The starting design is a 65-residue helical minibinder that finds no well-defined position on its target, a ribosome-associated protein from Pseudomonadota (the sequence may be a single domain of it). Every structure and binding outcome here is computed; none is measured.

Target sequence: MLPKMANIQPMEPENEKQGEFEEYDRPSKSSVKRDMLALQDLGKTLCEMPYDKVKRAPIGERLLLEIAEFHKCKSFGAKKRQMQFIGKLMRDEEHEEVQAWVNGETVEQKLKVLHLHAAEQWRDRLIEEPSLLATFIESYPAAARENLNPIIRQAVQERAAKKAPRNFRQLFQIIYRLIEEKAEEDEA

Starting binder sequence: MSTELDRDIGEVERFIERREAELRRVEASEEADSASGRTEKFILEDLIGAARRLLERLGRERAAQ

Here is the predicted structure of the unmutated complex.
């Protein structure tokens, strides 16, 4: 029987980086640092909440148990170490969902954010492929009155010329308004 | 009192139903497989997915009450 570790490099220390945490492509160095600080701040926020409230958070059972242990810590040093550990565990959570829960947004605000997202996607797609305007008008008939063709054309030219994105922003504002107006009409 | 949460769940459910109806119209159109039809499908499917995740969270909140 061969020793299990004979051919293994036991020099693989436990300092394995973020590469085993999540497999995602090539984030920038400054983006990774910002993301880690945001996760630490979110973990700290959860620790500072009353435990009865945190029990309803959209977090995993493991993280909830470790937050319970934080509240049992009697010394400042133990609390600090536990909080740092909780911050590392945040990497395994759906942190955008947790952040939204912490912010206490209403369902109406959350649905409005979805409309903002749809407007951004339509803006980007119309600039990439202006022929999609006919499809957009089928879904949002009020758009026929907005004279969007020249705005899209000018937004494409701004991007190509690397100019200030005036028409890019105007296109978004118009699309967002049209999406919200249709949503209001559908509610009536 | 869970009346607000039930209202919120209903609001998200109606949002999803409306987007799904729009998706069915796109899928039934003559242009469903064109580049424009696929773009509209992608946008609608992304919205529906995000709203369903919200609905799941609200359902868990109701169950915890």
């Amino acid at each position: 029987m061969l020793p299990k570790m004979a051919n293994i490099q036991p020099m693989e220390p436990e300092n394995e980086k973020q590469g085993e945490f999540e497999e995602y492509d090539r984030p920038s160095k400054s983006s990774v640092k910002r993301d880690m600080l945001a996760l630490q701040d979110l973990g700290k926020t959860l620790c500072e909440m009353p435990y009865d409230k945190v029990k309803r958070a959209p977090i995993g059972e493991r993280l909830l148990l470790e937050i319970a242990e934080f509240h049992k810590c009697k010394s400042f040093g133990a609390k600090k170490r536990q909080m740092q550990f909780i911050g590392k565990l945040m990497r395994d959570e759906e942190h955008e969902e947790v952040q939204a829960w912490v912010n206490g947004e209403t369902v109406e605000q959350k649905l409005k954010v979805l409309h903002l997202h749809a407007a951004e996607q339509w803006r980007d797609r119309l600039i990439e492929e202006p022929s999609l305007l006919a499809t957009f008008i089928e879904s949002y008939p009020a758009a026929a009155r907005e004279n969007l063709n020249p705005i899209i054309r000018q937004a494409v030219q701004e991007r190509a010329a690397k100019k200030a994105p005036r028409n890019f922003r105007q296109l978004f504002q118009i699309i967002y308004r049209l999406i919200e107006e249709k949503a209001e009409e559908d509610e009536a | 009192m869970s009346t607000e949460l039930d209202r919120d769940i209903g609001e998200v459910e109606r949002f999803i139903e409306r987007r799904e109806a729009e998706l069915r119209r796109v899928e039934a159109s003559e242009e469903a497989d064109s580049a424009s039809g696929r773009t509209e499908k992608f946008i609608l499917e992304d919205l529906i997915g995000a709203a369903r995740r919200l609905l799941e969270r609200l359902g868990r909140e109701r169950a915890a009450q």

## Design 1: E11R and A35R

The binder's E11, in helix 1, and A35, in helix 2, both become arginine; without a settled pose, neither has contacts to assign. Predicted affinity increases greatly, and this becomes the working design. R35 lies against the target's E129 in a salt bridge, while R11 only brushes the target's E108 and L111. Added positive charge plausibly suits these acidic spots, though the two replacements cannot be credited separately.

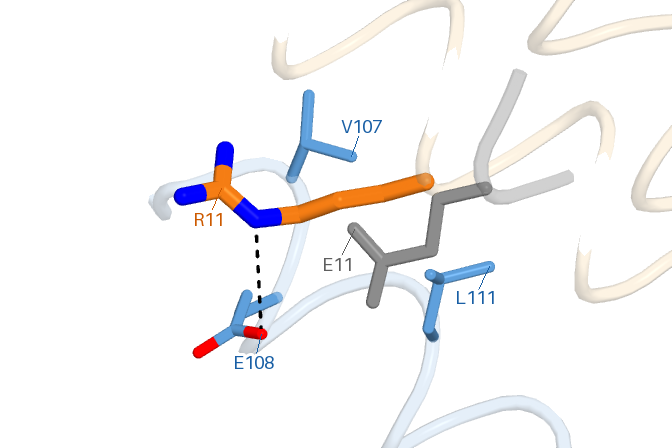
E11R beside the target's V107, E108 and L111, with the old side chain gray, the new one orange and target residues blue. The close-ups each come from a single predicted structure, whose polar contacts are dashed; only those that persist from model to model count as bonds in the text.

## Design 2: R11L

The new R11, loosely touching the target's E108 and L111, is changed to leucine. The result is expected to be a stronger binder and is carried forward. L11 rests against E108, even as the binder's D8 comes near that same negative charge. An uncharged side chain may fit this partly hydrophobic patch better than arginine.

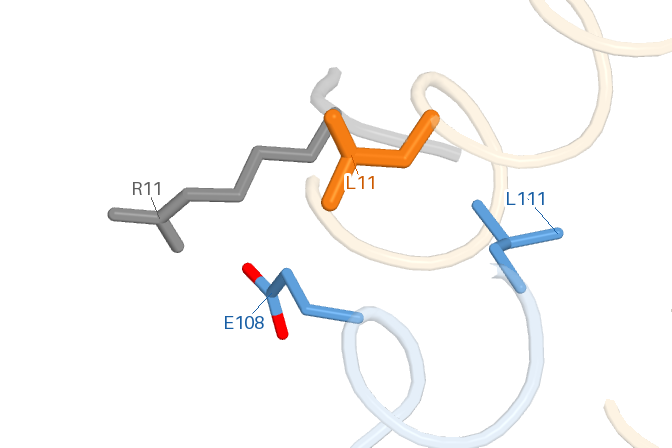
R11L with the target's E108 and L111.

## Design 3: T39E and D46L

In helix 2, T39 sits against the target's R125 and L132, and D46 hydrogen-bonds to its Q121. With glutamate and leucine in their places, the predicted effect is negative. The binder adopts another pose, where E39 has no lasting partner and L46 grazes the target's M5. Losing either threonine's packing or aspartate's hydrogen bond could be responsible.

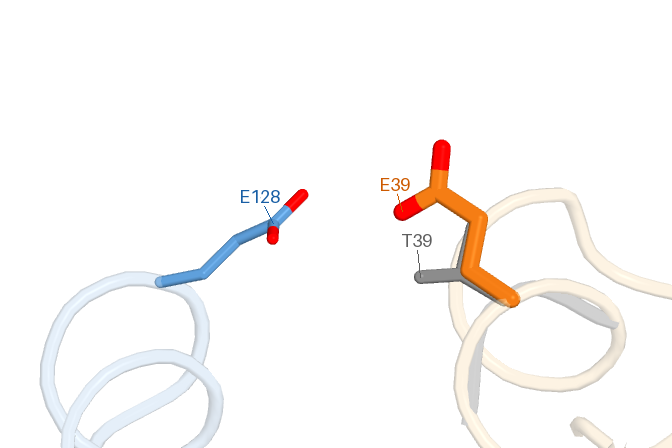
T39E near the target's E128, with the old binder laid onto the new pose.

## Design 4: V12I

V12, in helix 1, lightly touches the target's V107 and L111, and isoleucine adds one carbon. Predicted affinity decreases. I12 now packs against V107, but the binder's L58 loses its hold on that residue, so the extra bulk may simply displace an existing contact.

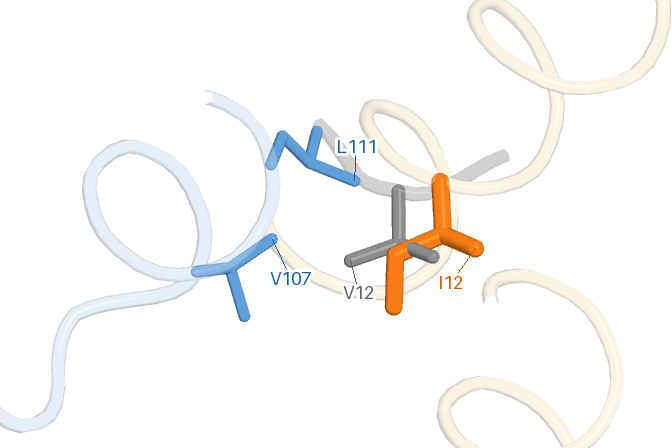
V12I with the target's V107 and L111.

## Design 5: I43F

I43, in helix 2, nestles against the target's A118, Q121 and W122. The phenylalanine version is expected to be a much weaker binder. F43 keeps only Q121 and the pose shifts: helix 1 gains contacts with the target's L111 and E187, but the binder's R18 loses a hydrogen bond to the backbone of target D186. The ring is probably too large for isoleucine's space.

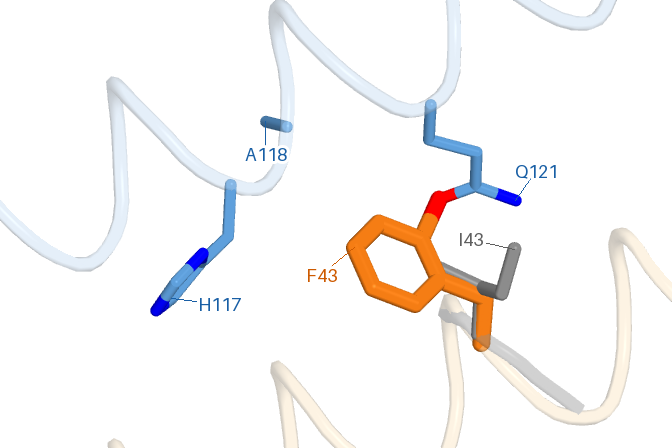
I43F with the target's H117, A118 and Q121, the old binder laid onto the new pose.

## Design 6: R19H

Histidine replaces R19, a helix 1 residue that forms a salt bridge with the target's D186. The predicted effect is positive, making this the working design. H19 packs against the target's H115 and hydrogen-bonds to it, and the binder's R25 gains a hydrogen bond to target S139. A compact polar ring seems to suit H115 well enough to outweigh the lost salt bridge and some lost contacts at binder positions 18, 39 and 47.

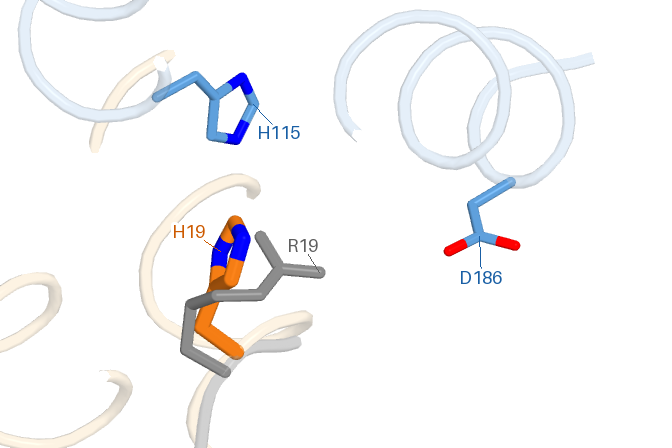
R19H with the target's H115 and D186.

## Design 7: D6R and E45R

D6 in helix 1 and E45 in helix 2, neither in regular contact with the target, both become arginine. Predicted affinity falls. Neither arginine finds a partner; elsewhere, the binder's R7 forms a salt bridge with target E108, and H19 stops packing against target H115. That loss may matter, but the contacts do not explain how it arises.

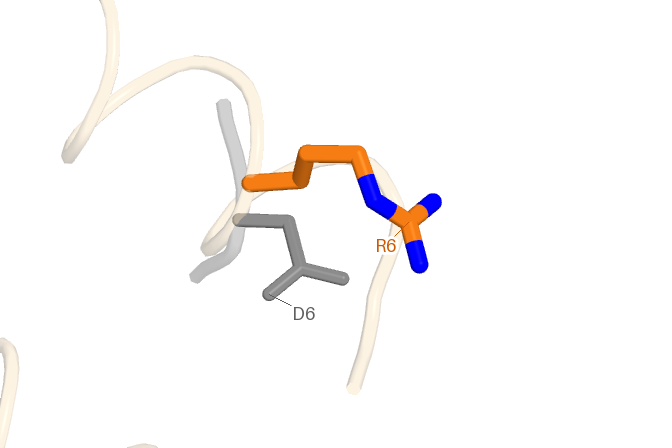
D6R, with no target residue close enough to draw.

## Design 8: D6R and A50G

D6R is now paired with glycine in place of A50, a helix 2 residue resting on the target's L114. Predicted affinity is essentially unchanged, and the working design stays. R6 again has no partner, and G50 only skims L114. Alanine's methyl group appears dispensable, and suspicion for the previous result moves toward E45R, though none of these replacements is tested alone.

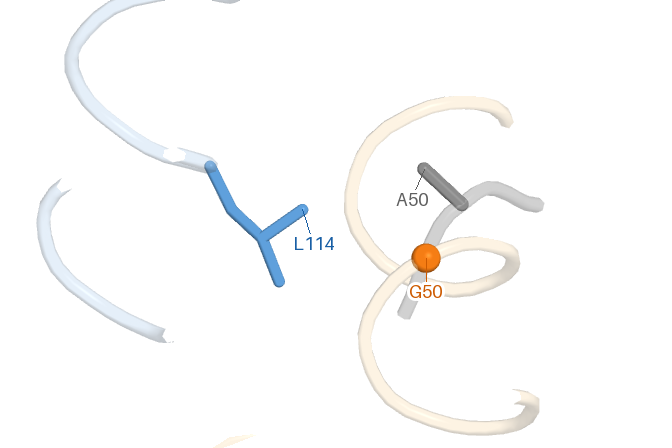
A50G with the target's L114.

## Design 9: I43L

Leucine, an isomer of isoleucine, takes I43's place against the target's A118, Q121 and W122. This design is expected to be a weaker binder. L43 retains Q121 and W122 but loses A118. The binder's T39 and E40 gain some packing, while H19 lets go of target H115 and S36 loses its hydrogen bond to target T135. Since the size is the same, the branching of the side chain probably matters.

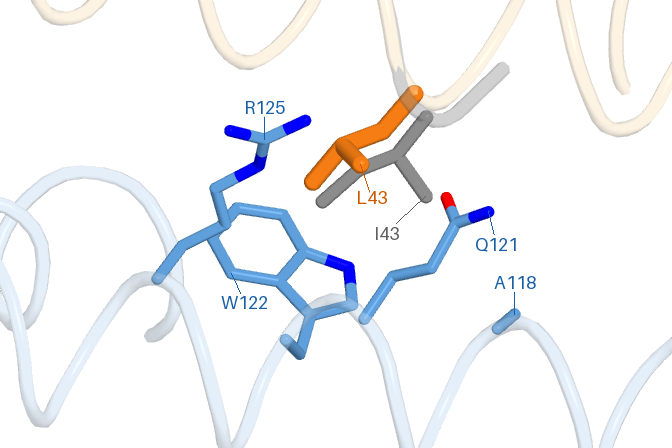
I43L with the target's A118, Q121, W122 and R125.

## Design 10: D8M

D8, early in helix 1, lies against the target's V107 and is changed to methionine. The predicted effect is strongly negative, and no reliable pose remains. A hydrophobic side chain might seem a natural match for valine, but aspartate's shortness or charge may be needed here; without a pose, the cause stays open.

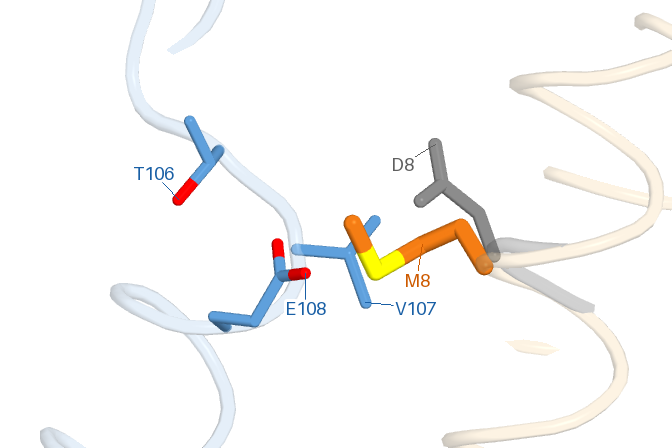
D8M laid onto the earlier design's pose, with the target's T106, V107 and E108.

## Design 11: L11T and F42W

In the working design, L11 now only grazes the target's L111, and F42 in helix 2 grazes its Q121 and R125. Replacing them with threonine and tryptophan leaves predicted affinity about level, and neither is kept. T11 packs against target V107, while W42 just reaches R125. Both positions seem peripheral enough to tolerate a change in size.

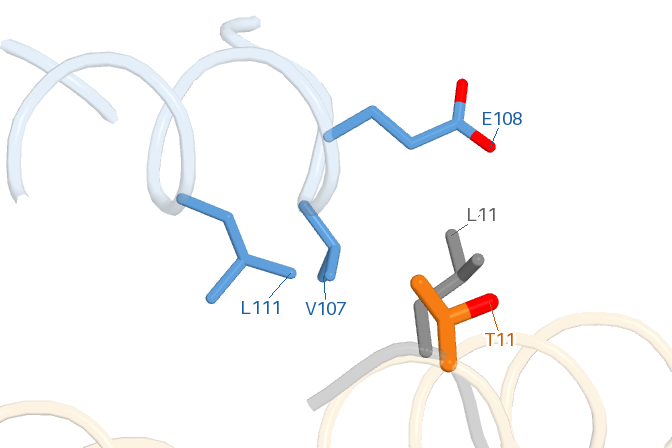
L11T with the target's V107, E108 and L111.

## Design 12: D8E and I43F

Glutamate lengthens D8, which touches the target's V107, while phenylalanine again replaces I43 against its A118, Q121 and W122. Predicted affinity drops sharply. E8 keeps V107, but F43 trades A118 for R125 in a shifted pose. The binder's H19 parts from target H115, and its R57 stops packing against target E97. I43F alone is costly in an earlier design and could account for this, leaving the effect of D8E unknown.

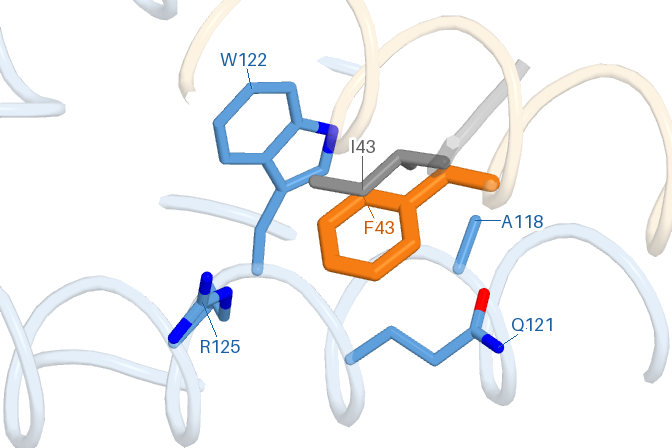
I43F with the target's A118, Q121, W122 and R125.

## Design 13: F15L and R18S

In helix 1, F15 covers the target's L111, L114 and H115, and R18 leans on its D186. Shrinking them to leucine and serine gives what is expected to be a far weaker binder, with no settled pose. Leucine probably cannot cover the same hydrophobic surface, and serine lacks arginine's reach and charge, but either loss could dominate.

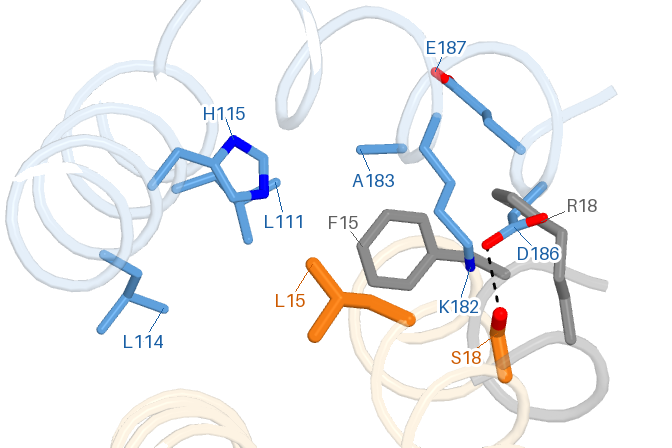
F15L and R18S with the target's L111, L114, H115, K182, A183, D186 and E187.

## Design 14: R57D

R57, late in helix 2, packs against the target's E97 and forms a salt bridge with it. Reversing the charge with aspartate has a roughly neutral predicted effect, and the replacement is not kept. D57 loses steady contact, while the binder's D46 gains a hydrogen bond to target H117. The salt bridge may add little at this edge of the interface, or the new bond may offset it.

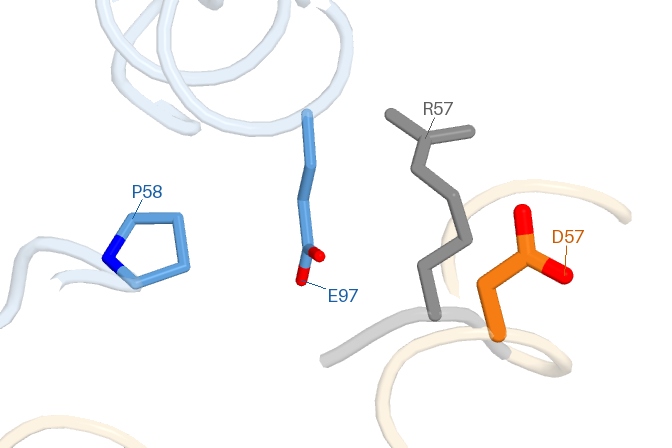
R57D with the target's P58 and E97.

## Design 15: L47E

Glutamate replaces L47, which packs from helix 2 against the target's L114 and H115. Predicted affinity decreases. E47 touches target A118 instead, and although the binder's T39 regains target L132, H19 loses its grip on H115. A charged group is likely a poor substitute for leucine in this hydrophobic stretch.

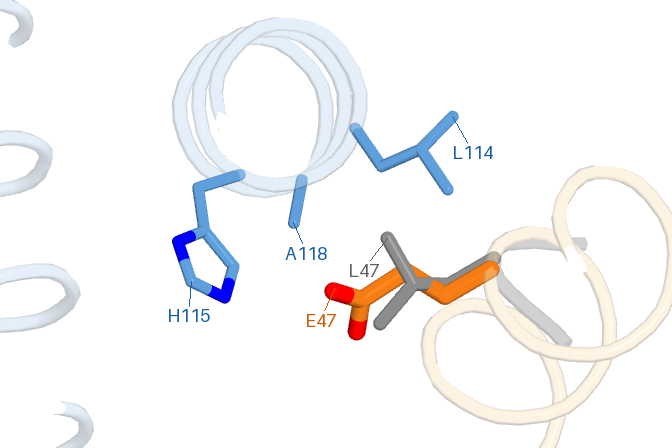
L47E with the target's L114, H115 and A118.

## Design 16: E61D

E61, near the end of helix 2, has no consistent target contact and is shortened to aspartate. The design is expected to bind about as well as the working design, which stays. D61 also has no partner, and the binder's R57 stops packing against target E97, again suggesting that this end contributes little.

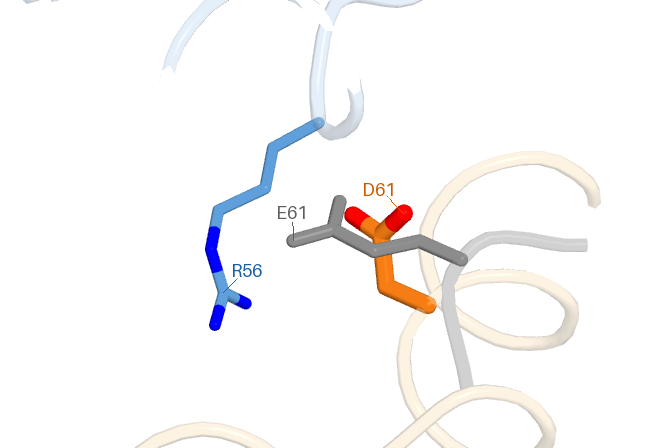
E61D with the target's R56.

## Design 17: L11V

L11, in light contact with the target's L111, becomes the smaller valine. Predicted affinity holds steady, so leucine remains. V11 packs against target V107 as the binder's L58 leaves it, and the binder's R7 forms a salt bridge with target E108. These gains and losses may cancel.

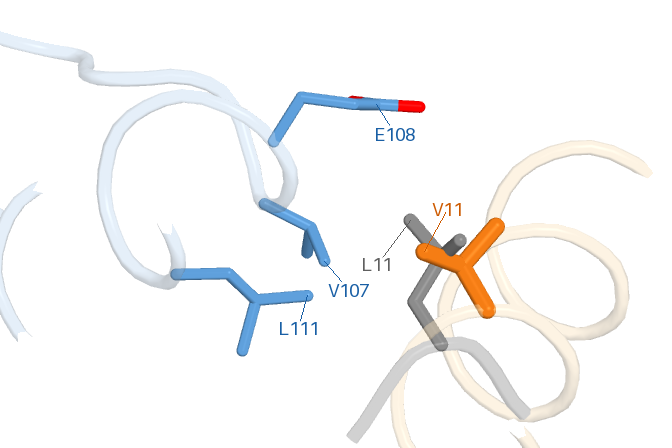
L11V with the target's V107, E108 and L111.

## The best design and what the target wants

The best design is design 6, carrying E11L, R19H and A35R. It has a well-defined modelled interface and is expected to be a far stronger binder than the start.

Final binder sequence: MSTELDRDIGLVERFIERHEAELRRVEASEEADSRSGRTEKFILEDLIGAARRLLERLGRERAAQ

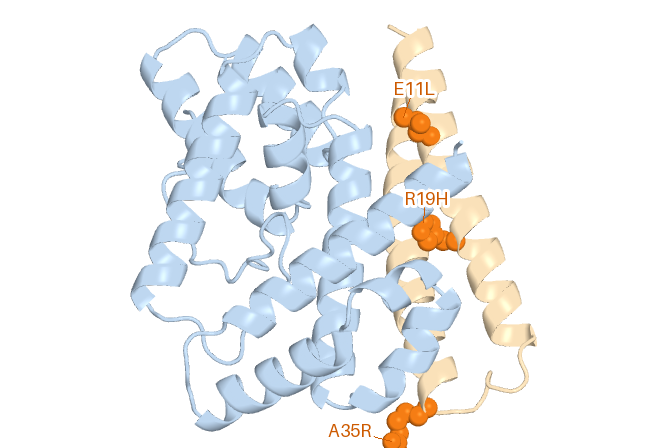
The whole final complex, target pale blue and binder pale orange, with side chains that differ from the start as orange spheres.

The predictions favor hydrophobic packing along the target's helical surface from L111 to W122. Binder position 43 prefers isoleucine to leucine or phenylalanine against A118, Q121 and W122. Position 47 prefers leucine to glutamate against L114 and H115, and position 19 prefers histidine to arginine beside H115. F15 and R18 are best kept together, as are T39 and D46, since each pair is only tested jointly.

Around that core, the predictions support keeping the binder's R35 opposite target E129, along with D8 and the small V12 near target V107. Binder position 11 favors an uncharged residue, with leucine and valine about equal, while positions 57 and 61 appear forgiving. Avoid extra bulk at 12 or 43, methionine at 8, negative charge at 47, and changes that loosen the binder's H19 from the target's H115, which repeatedly accompany lower predicted affinity.